Designing a minibinder against EutL

The target is the circularly permuted BMC domain of EutL, a bacterial microcompartment shell protein from Escherichia coli. The site covers a beta sheet, including an exposed strand edge, along with neighboring loops and helices.

Target sequence: MPALDLIRPSVTAMRVIASVNADFARELKLPPHIRSLGLISADSDDVTYIAADEATKQAMVEVVYGRSLYAGAAHGPSPTAGEVLIMLGGPNPAEVRAGLDAMIAHIENGAAF

Starting binder, 63 residues: LLADLMELFATSSKAEAEKAAERTIEKYKGSPQAEKIKEVVILIYKFIILGSNDPDDETRIYN

Folding the sequences together gives this model.
């Protein structure tokens, strides 16, 4: 059950490609050791970028794409109140999942750290 | 926008992904971030349709 009296960053979706398509790998200019990809979206870019940095230390992954978005022209109280998409690349799906799991753990538990 | 991206992530076929991508691009057409949103949507679409049918593939949607 969500904690309704707290406003917390959260992961909204993730998806793993165990074996990246050659055309897609070429488009992304992936190094040859990156064979698997993980894509994750969340609702706070600062927390998510910090989580991604920590994930690169805990698994053999690297950030291959990152993009922050703000929905519409809203004047929010913080520039960190936007949607974010992060893509991790790694040599196999196990490393990518480990990286994504590390990100999820940091986002859900590490907002204070 | 996040809800729209979650719908795209949740698709299970090329046709479904294509419809979701087109709908999201059109919805935000004319917004200040329209080009950035289009870039992101196309990336997710390609991620979905150019992925493998590997048992190690995984998708999770959080609500």
């Amino acid at each position: 059950m969500p904690a309704l009296d707290l406003i917390r960053p959260s992961v909204t979706a993730m998806r793993v490609i165990a074996s990246v398509n050659a055309d897609f790998a070429r488009e992304l200019k992936l190094p040859p050791h990156i064979r698997s990809l993980g894509l994750i979206s969340a609702d706070s870019d600062d927390v998510t970028y910090i989580a991604a940095d920590e994930a690169t230390k805990q698994a053999m992954v690297e950030v291959v794409y990152g993009r922050s978005l703000y929905a519409g022209a809203a004047h929010g109280p913080s520039p960190t109140a936007g949607e974010v998409l992060i893509m991790l690349g790694g040599p196999n799906p196990a490393e990518v999942r480990a990286g994504l799991d590390a990100m999820i753990a940091h986002i859900e538990n590490g907002a204070a750290f | 926008l996040l809800a729209d991206l979650m719908e795209l992530f949740a698709t299970s076929s090329k046709a479904e992904a294509e419809k979701a991508a087109e709908r999201t691009i059109e919805k935000y057409k004319g917004s200040p971030q329209a080009e950035k949103i289009k870039e992101v949507v196309i990336l997710i679409y390609k991620f979905i349709i150019l992925g493998s049918n590997d048992p190690d593939d995984e998708t999770r949607i959080y609500n």

All structures and binding outcomes here are computed, not measured. Each mutant carries changes to the binder and is compared with the baseline, the best design so far.

1. What happens with K36→L and S52→L, both in helix 3? Prediction: binding is about unchanged, and the baseline stays. L36 still lies against target R67 and L69. It removes a positive charge beside R67 but gives up a hydrogen bond to the S68 backbone, effects that may cancel. Position 52 only grazes the target either way.

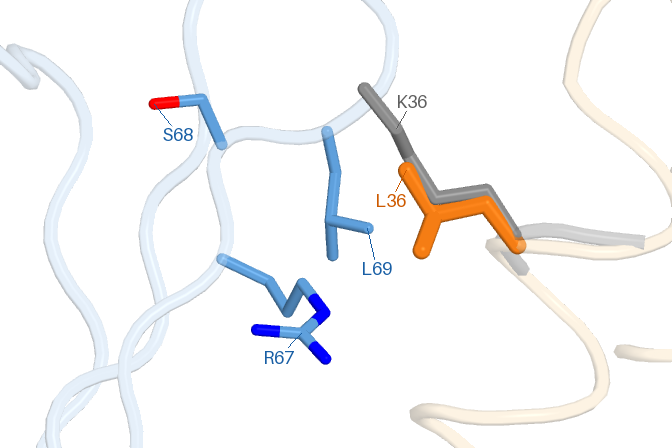
K36→L beside target R67, S68 and L69, with the old side chain gray, the new one orange and target residues blue. In every panel, a dashed line is a polar contact in that particular model; the text goes by what most predictions agree on, which may be fewer bonds.

2. What about P32→E in a loop and T59→F in the binder's strand? Prediction: binding is weaker, so neither is kept. E32 loses proline's contact with target A73, while F59 touches target R15 without threonine's hydrogen bond. Either loss could be responsible.

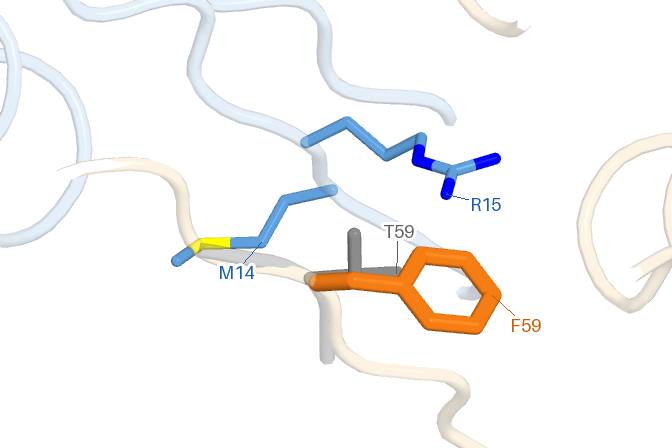
T59→F with target M14 and R15.

3. How do I44→F and F47→D in helix 3 fare alongside T59→V? Prediction: binding is much the same, and the baseline stands. D47 trades broad packing on target I17, L37, L39 and M87 for a salt bridge with R15. F44 adds contact with target L39, and V59 loses the hydrogen bond to R15. The gains may offset the losses.

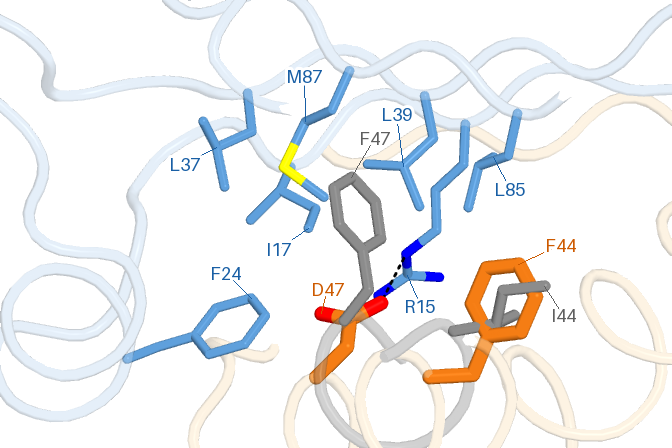
F47→D and I44→F among target R15, F24, L39 and L85.

4. What if T59→V comes with the loop change D57→L? Prediction: binding is essentially unchanged, and neither is adopted. L57 rests on target I17 in place of a hydrogen bond to the A18 backbone, and V59 keeps only its packing on R15. Nonpolar contact seems to replace polar contact about evenly.

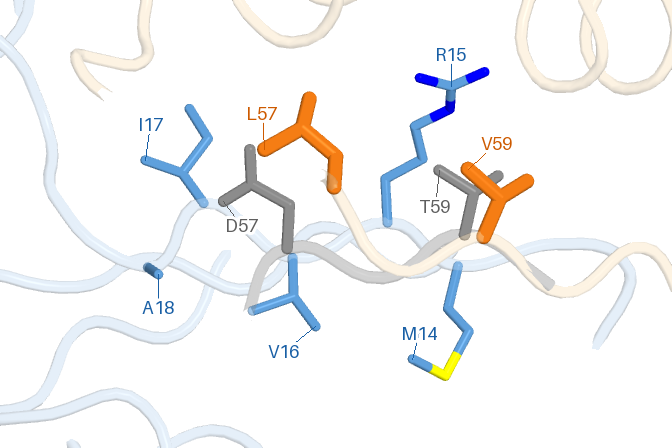
D57→L and T59→V near target R15, I17 and A18.

5. And if T59→V is paired with S31→H, in the loop before helix 3? Prediction: binding is slightly improved, and this becomes the baseline. H31 reaches target A71, whereas serine has no lasting contact. V59 again lies on target R15 without a hydrogen bond. The histidine's reach is a plausible cause, though it is not tested alone.

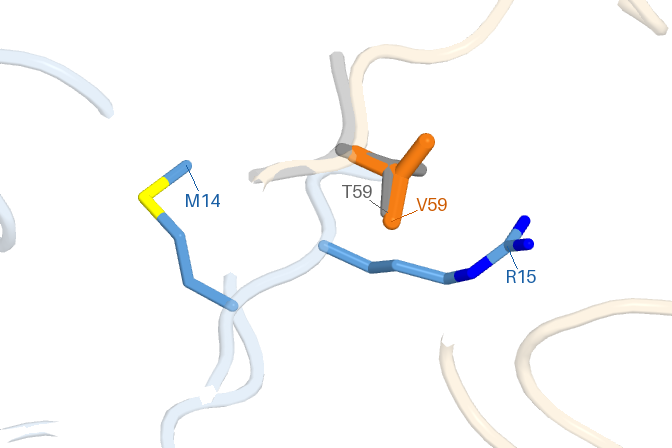
T59→V with target M14 and R15.

6. What follows from F9→L in helix 1 and the reversal H31→S? Prediction: the pair destabilizes the complex and is dropped. F9 sits among target A13, M14, R15, L39, S41 and L85, but L9 makes no consistent contact, and S31 loses target A71. Helix 1 also rearranges its contacts, perhaps because the ring helps seat it.

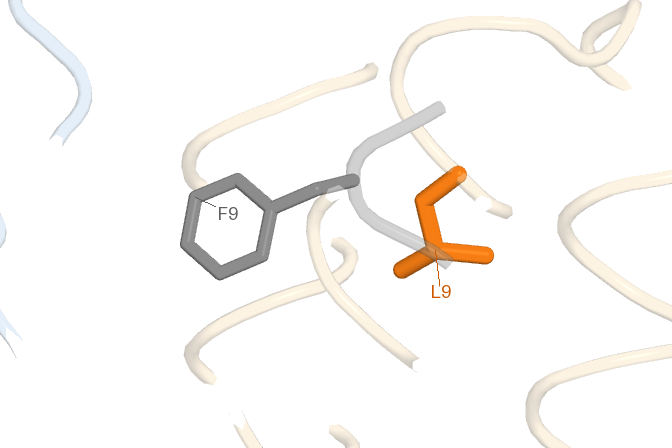
F9→L, with the old binder laid onto the new pose and no target residue near enough to draw.

7. How about F9→M, with T11→S in the following loop? Prediction: binding stays about level, so the baseline remains. M9 keeps most of the ring's contacts, though not target S41 and L85, so a long, flexible side chain may partly substitute. Position 11 bonds to target R15 through its backbone, which serine preserves.

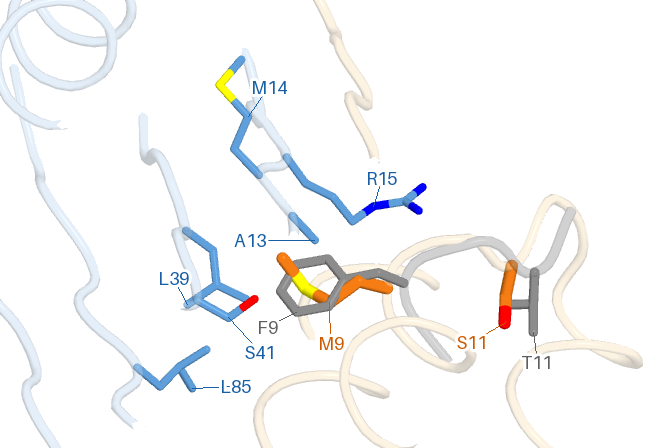
F9→M and T11→S near target A13, R15, L39 and L85.

8. What do S52→L and N53→D at the end of helix 3 do with Y62→F in the strand? Prediction: binding is reduced, and none is kept. D53 loses asparagine's hydrogen bonds to target S19 and V20, and L52 leaves I17. F62 adds packing on target M14 and I104, apparently too little to compensate.

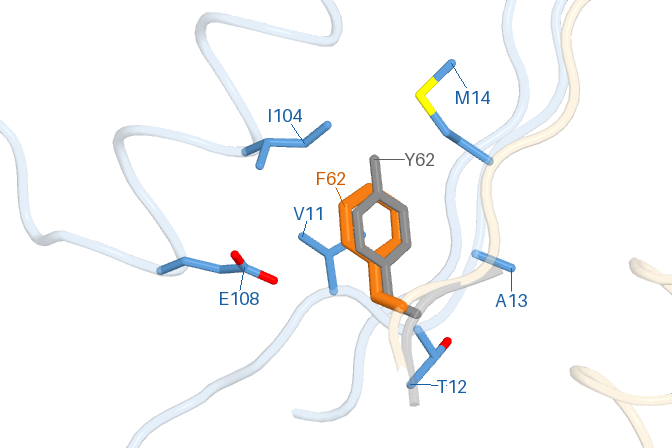
Y62→F beside target V11, T12, M14 and I104.

9. What if Y62→F instead joins L2→R in helix 1 and L50→Y in helix 3? Prediction: binding is stronger, giving a new baseline. Where leucine only packs, R2 forms hydrogen bonds with target S10, T12 and the V11 backbone, plus a salt bridge with D43, which suits this polar, acidic corner. Y50 reaches target F24, and F62 again meets the nonpolar M14 and I104. All three may contribute.

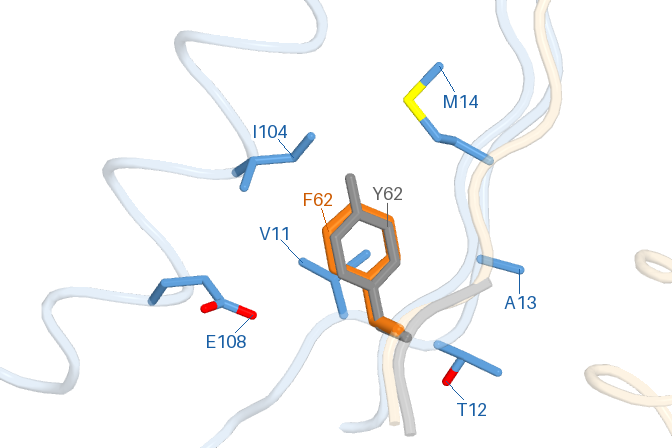
Y62→F with target V11, A13, M14 and I104.

10. What comes of M6→K in helix 1, K46→P in helix 3 and D57→E? Prediction: together they destabilize the complex, and the baseline holds. P46 loses the salt bridge to target E27, and proline may also distort the helix. K6 still touches target T12, while E57 keeps the bond to the A18 backbone and adds packing on I17 and A18.

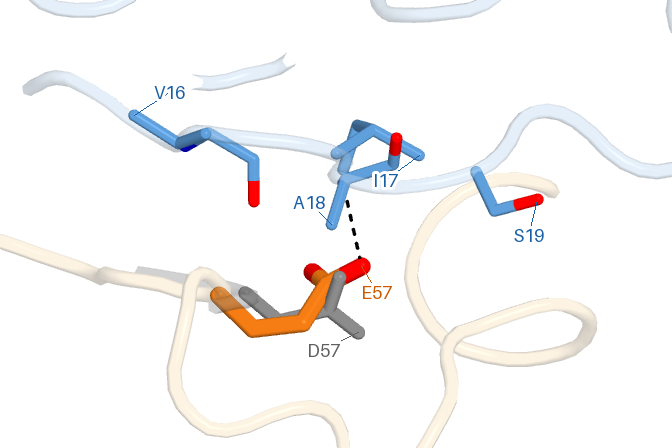
D57→E near target V16, I17, A18 and S19.

11. How does D57→E fare with T11→A? Prediction: binding is improved, and both enter the baseline. This time E57 exchanges the bond to target A18 for a salt bridge with R15, plausibly helped by glutamate's extra length. Binder D54 gains bonds to the target backbone at A18 and S19, and A11 retains its backbone bond to R15.

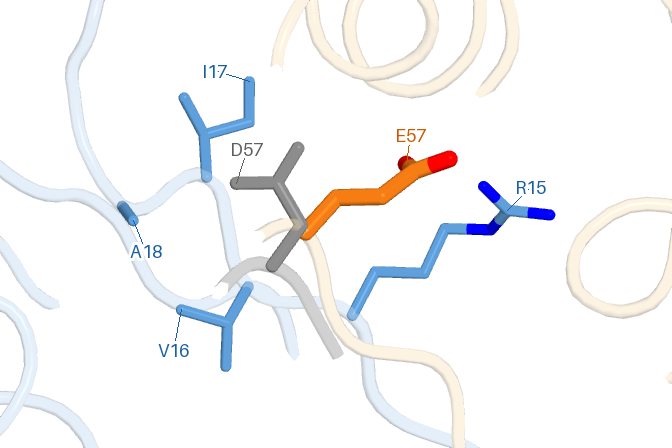
D57→E near target R15, V16, I17 and A18.

12. What about D56→M in the same loop, with V59→D? Prediction: binding is far weaker, and both are discarded. M56 gains packing on target V16, A18 and P93, and D59 adds a salt bridge with R15 and a bond to the V16 backbone. Helix 1 loses some contacts, but the contacts do not explain so large a drop. One possibility is the cost of placing aspartate, a poor strand former, near binder E57 and E58.

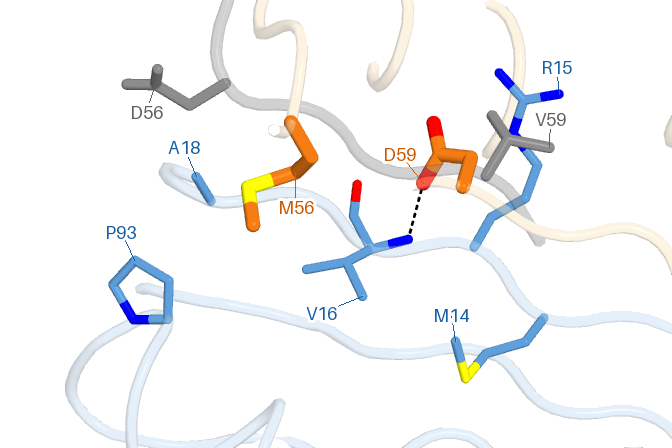
V59→D and D56→M with target R15, V16, A18 and P93.

13. What is the effect of I44→M with the strand change I61→L? Prediction: binding is reduced, leaving the baseline in place. M44 keeps target L85 but loses L39, suggesting a poorer fit on this hydrophobic patch. Position 61 hardly meets the target in either form, so any effect there is probably indirect.

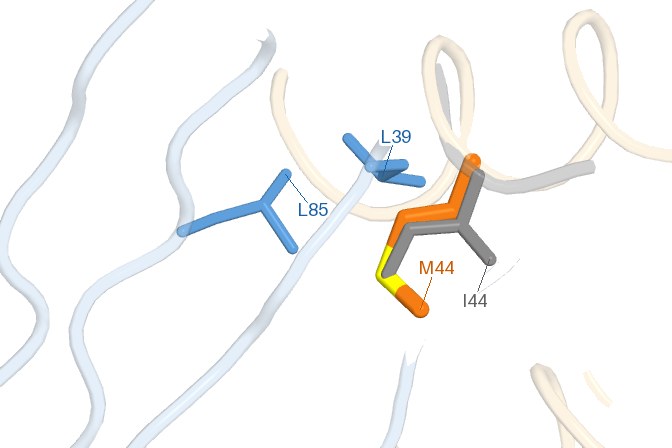
I44→M with target L39 and L85.

14. What if F9→M returns, now with I49→V in helix 3? Prediction: this mutant destabilizes the complex and is set aside. M9 loses packing on target R15, S41 and L85, while position 49 stays off the interface. Methionine is tolerated in mutant 7, where it keeps its R15 packing, so its cost may depend on context, or V49 may share the blame.

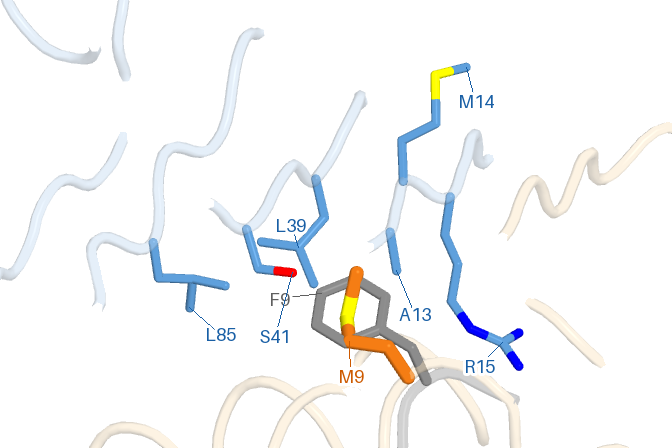
F9→M among target R15, L39, S41 and L85.

15. Where do F9→G and H31→Y lead? Prediction: binding is greatly reduced, and neither is kept. Glycine retains the backbone bond to target R15 but has no side chain to pack, and it may loosen the helix. Y31 loses the hydrogen bonds that histidine now makes to the target backbone at Y70 and A71. Weakening both regions together could explain the size of the drop.

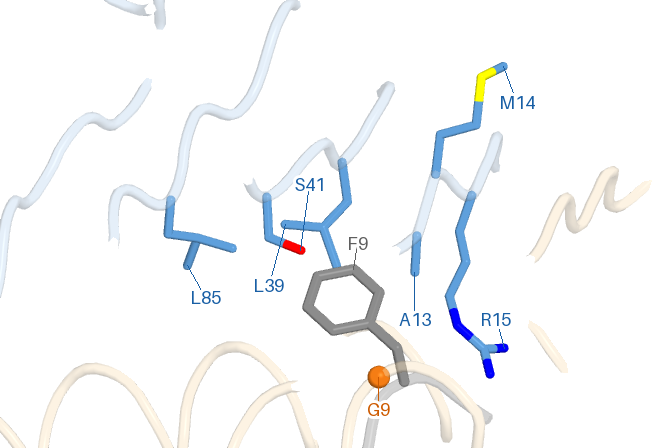
F9→G among target A13, R15, L39 and L85.

16. How does F9→M do with L43→I and I48→V in helix 3? Prediction: binding is weaker, so the baseline stays. M9 again gives up packing on target R15, S41 and L85. I43 keeps target Y65 but loses M87, and V48 still touches R15. Thinner hydrophobic packing is a likely cause.

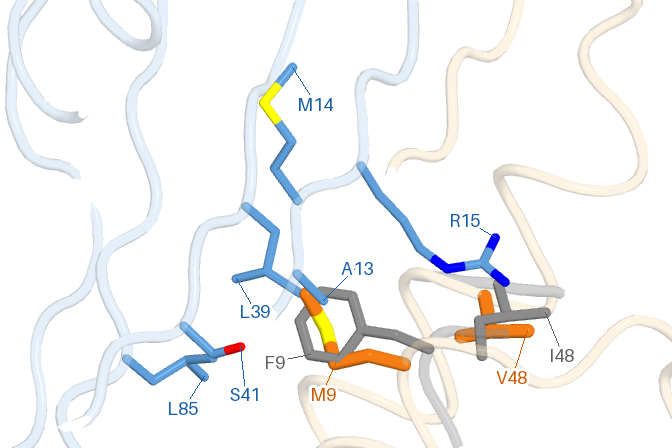
F9→M and I48→V near target M14, R15, L39 and L85.

17. What do K36→Y and I44→L bring? Prediction: binding shows no clear difference, and they are not carried forward. Y36 lies on target R67, giving up L69 and the bond to the S68 backbone. L44 keeps target L39 but not L85. The interface appears to tolerate this exchange.

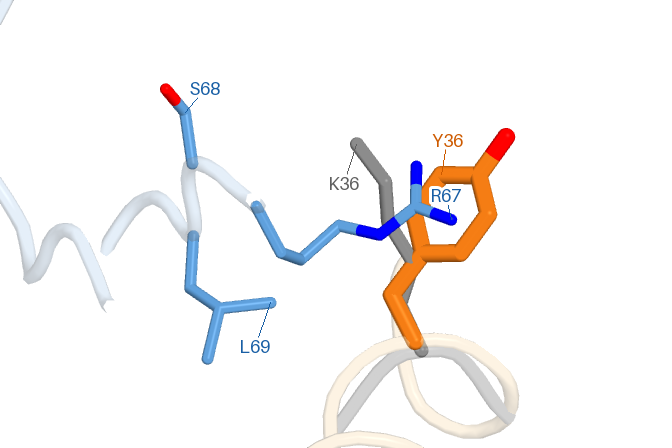
K36→Y beside target R67, S68 and L69.

18. What happens with the loop change Q33→V and L43→V? Prediction: binding is about unchanged, and the baseline remains. V33 loses the hydrogen bond to the target's Y70 backbone, and V43 swaps target M87 for L85. A new hydrogen bond from binder Y50 to target E27 may help compensate.

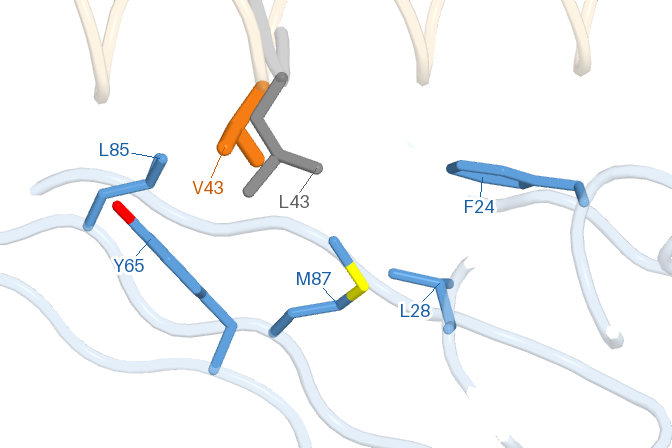
L43→V among target F24, Y65, L85 and M87.

The best design is mutant 11, which carries L2→R, T11→A, S31→H, L50→Y, D57→E, T59→V and Y62→F. Its predicted binding is far stronger than that of the starting binder, and its interface is modelled with moderate confidence.

Final sequence: LRADLMELFAASSKAEAEKAAERTIEKYKGHPQAEKIKEVVILIYKFIIYGSNDPDEEVRIFN

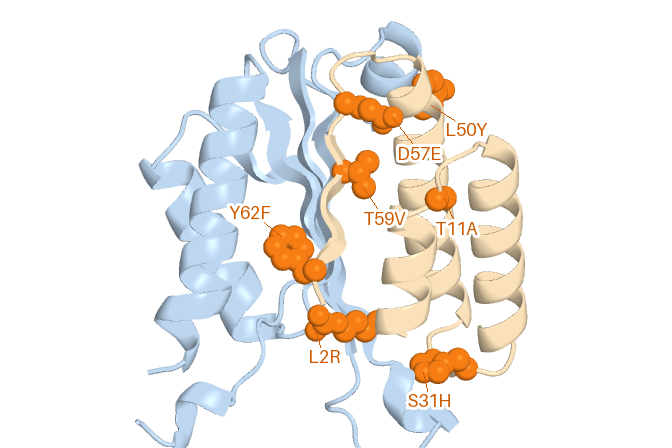
The final complex, with the target pale blue, the binder pale orange and side chains that differ from the start as orange spheres.

So what does this target want? The predictions favor a hydrophobic center, with binder F9, V40, L43, I44 and F47 covering the sheet around target L39, L85 and M87. Phenylalanine is the preferred residue at position 9, although F47 can be replaced without evident cost in one combination. They also favor a binder strand, E58 to F62, whose backbone pairs with target V16, M14 and T12, with valine at 59 and a nonpolar ring at 62.

Around that center, the favored binder has arginine at 2 near target D43, glutamate at 57 near R15, lysine at 46 near E27, histidine at 31 beside A71 and tyrosine at 50 on F24. Since the changes come in groups, these individual preferences are inferences.

The predictions argue against mutants that put glycine or leucine at 9, proline in helix 3 or aspartate at 59, or that detach the end of helix 3 from the target. Added contacts alone, even a salt bridge, do not ensure stronger predicted binding.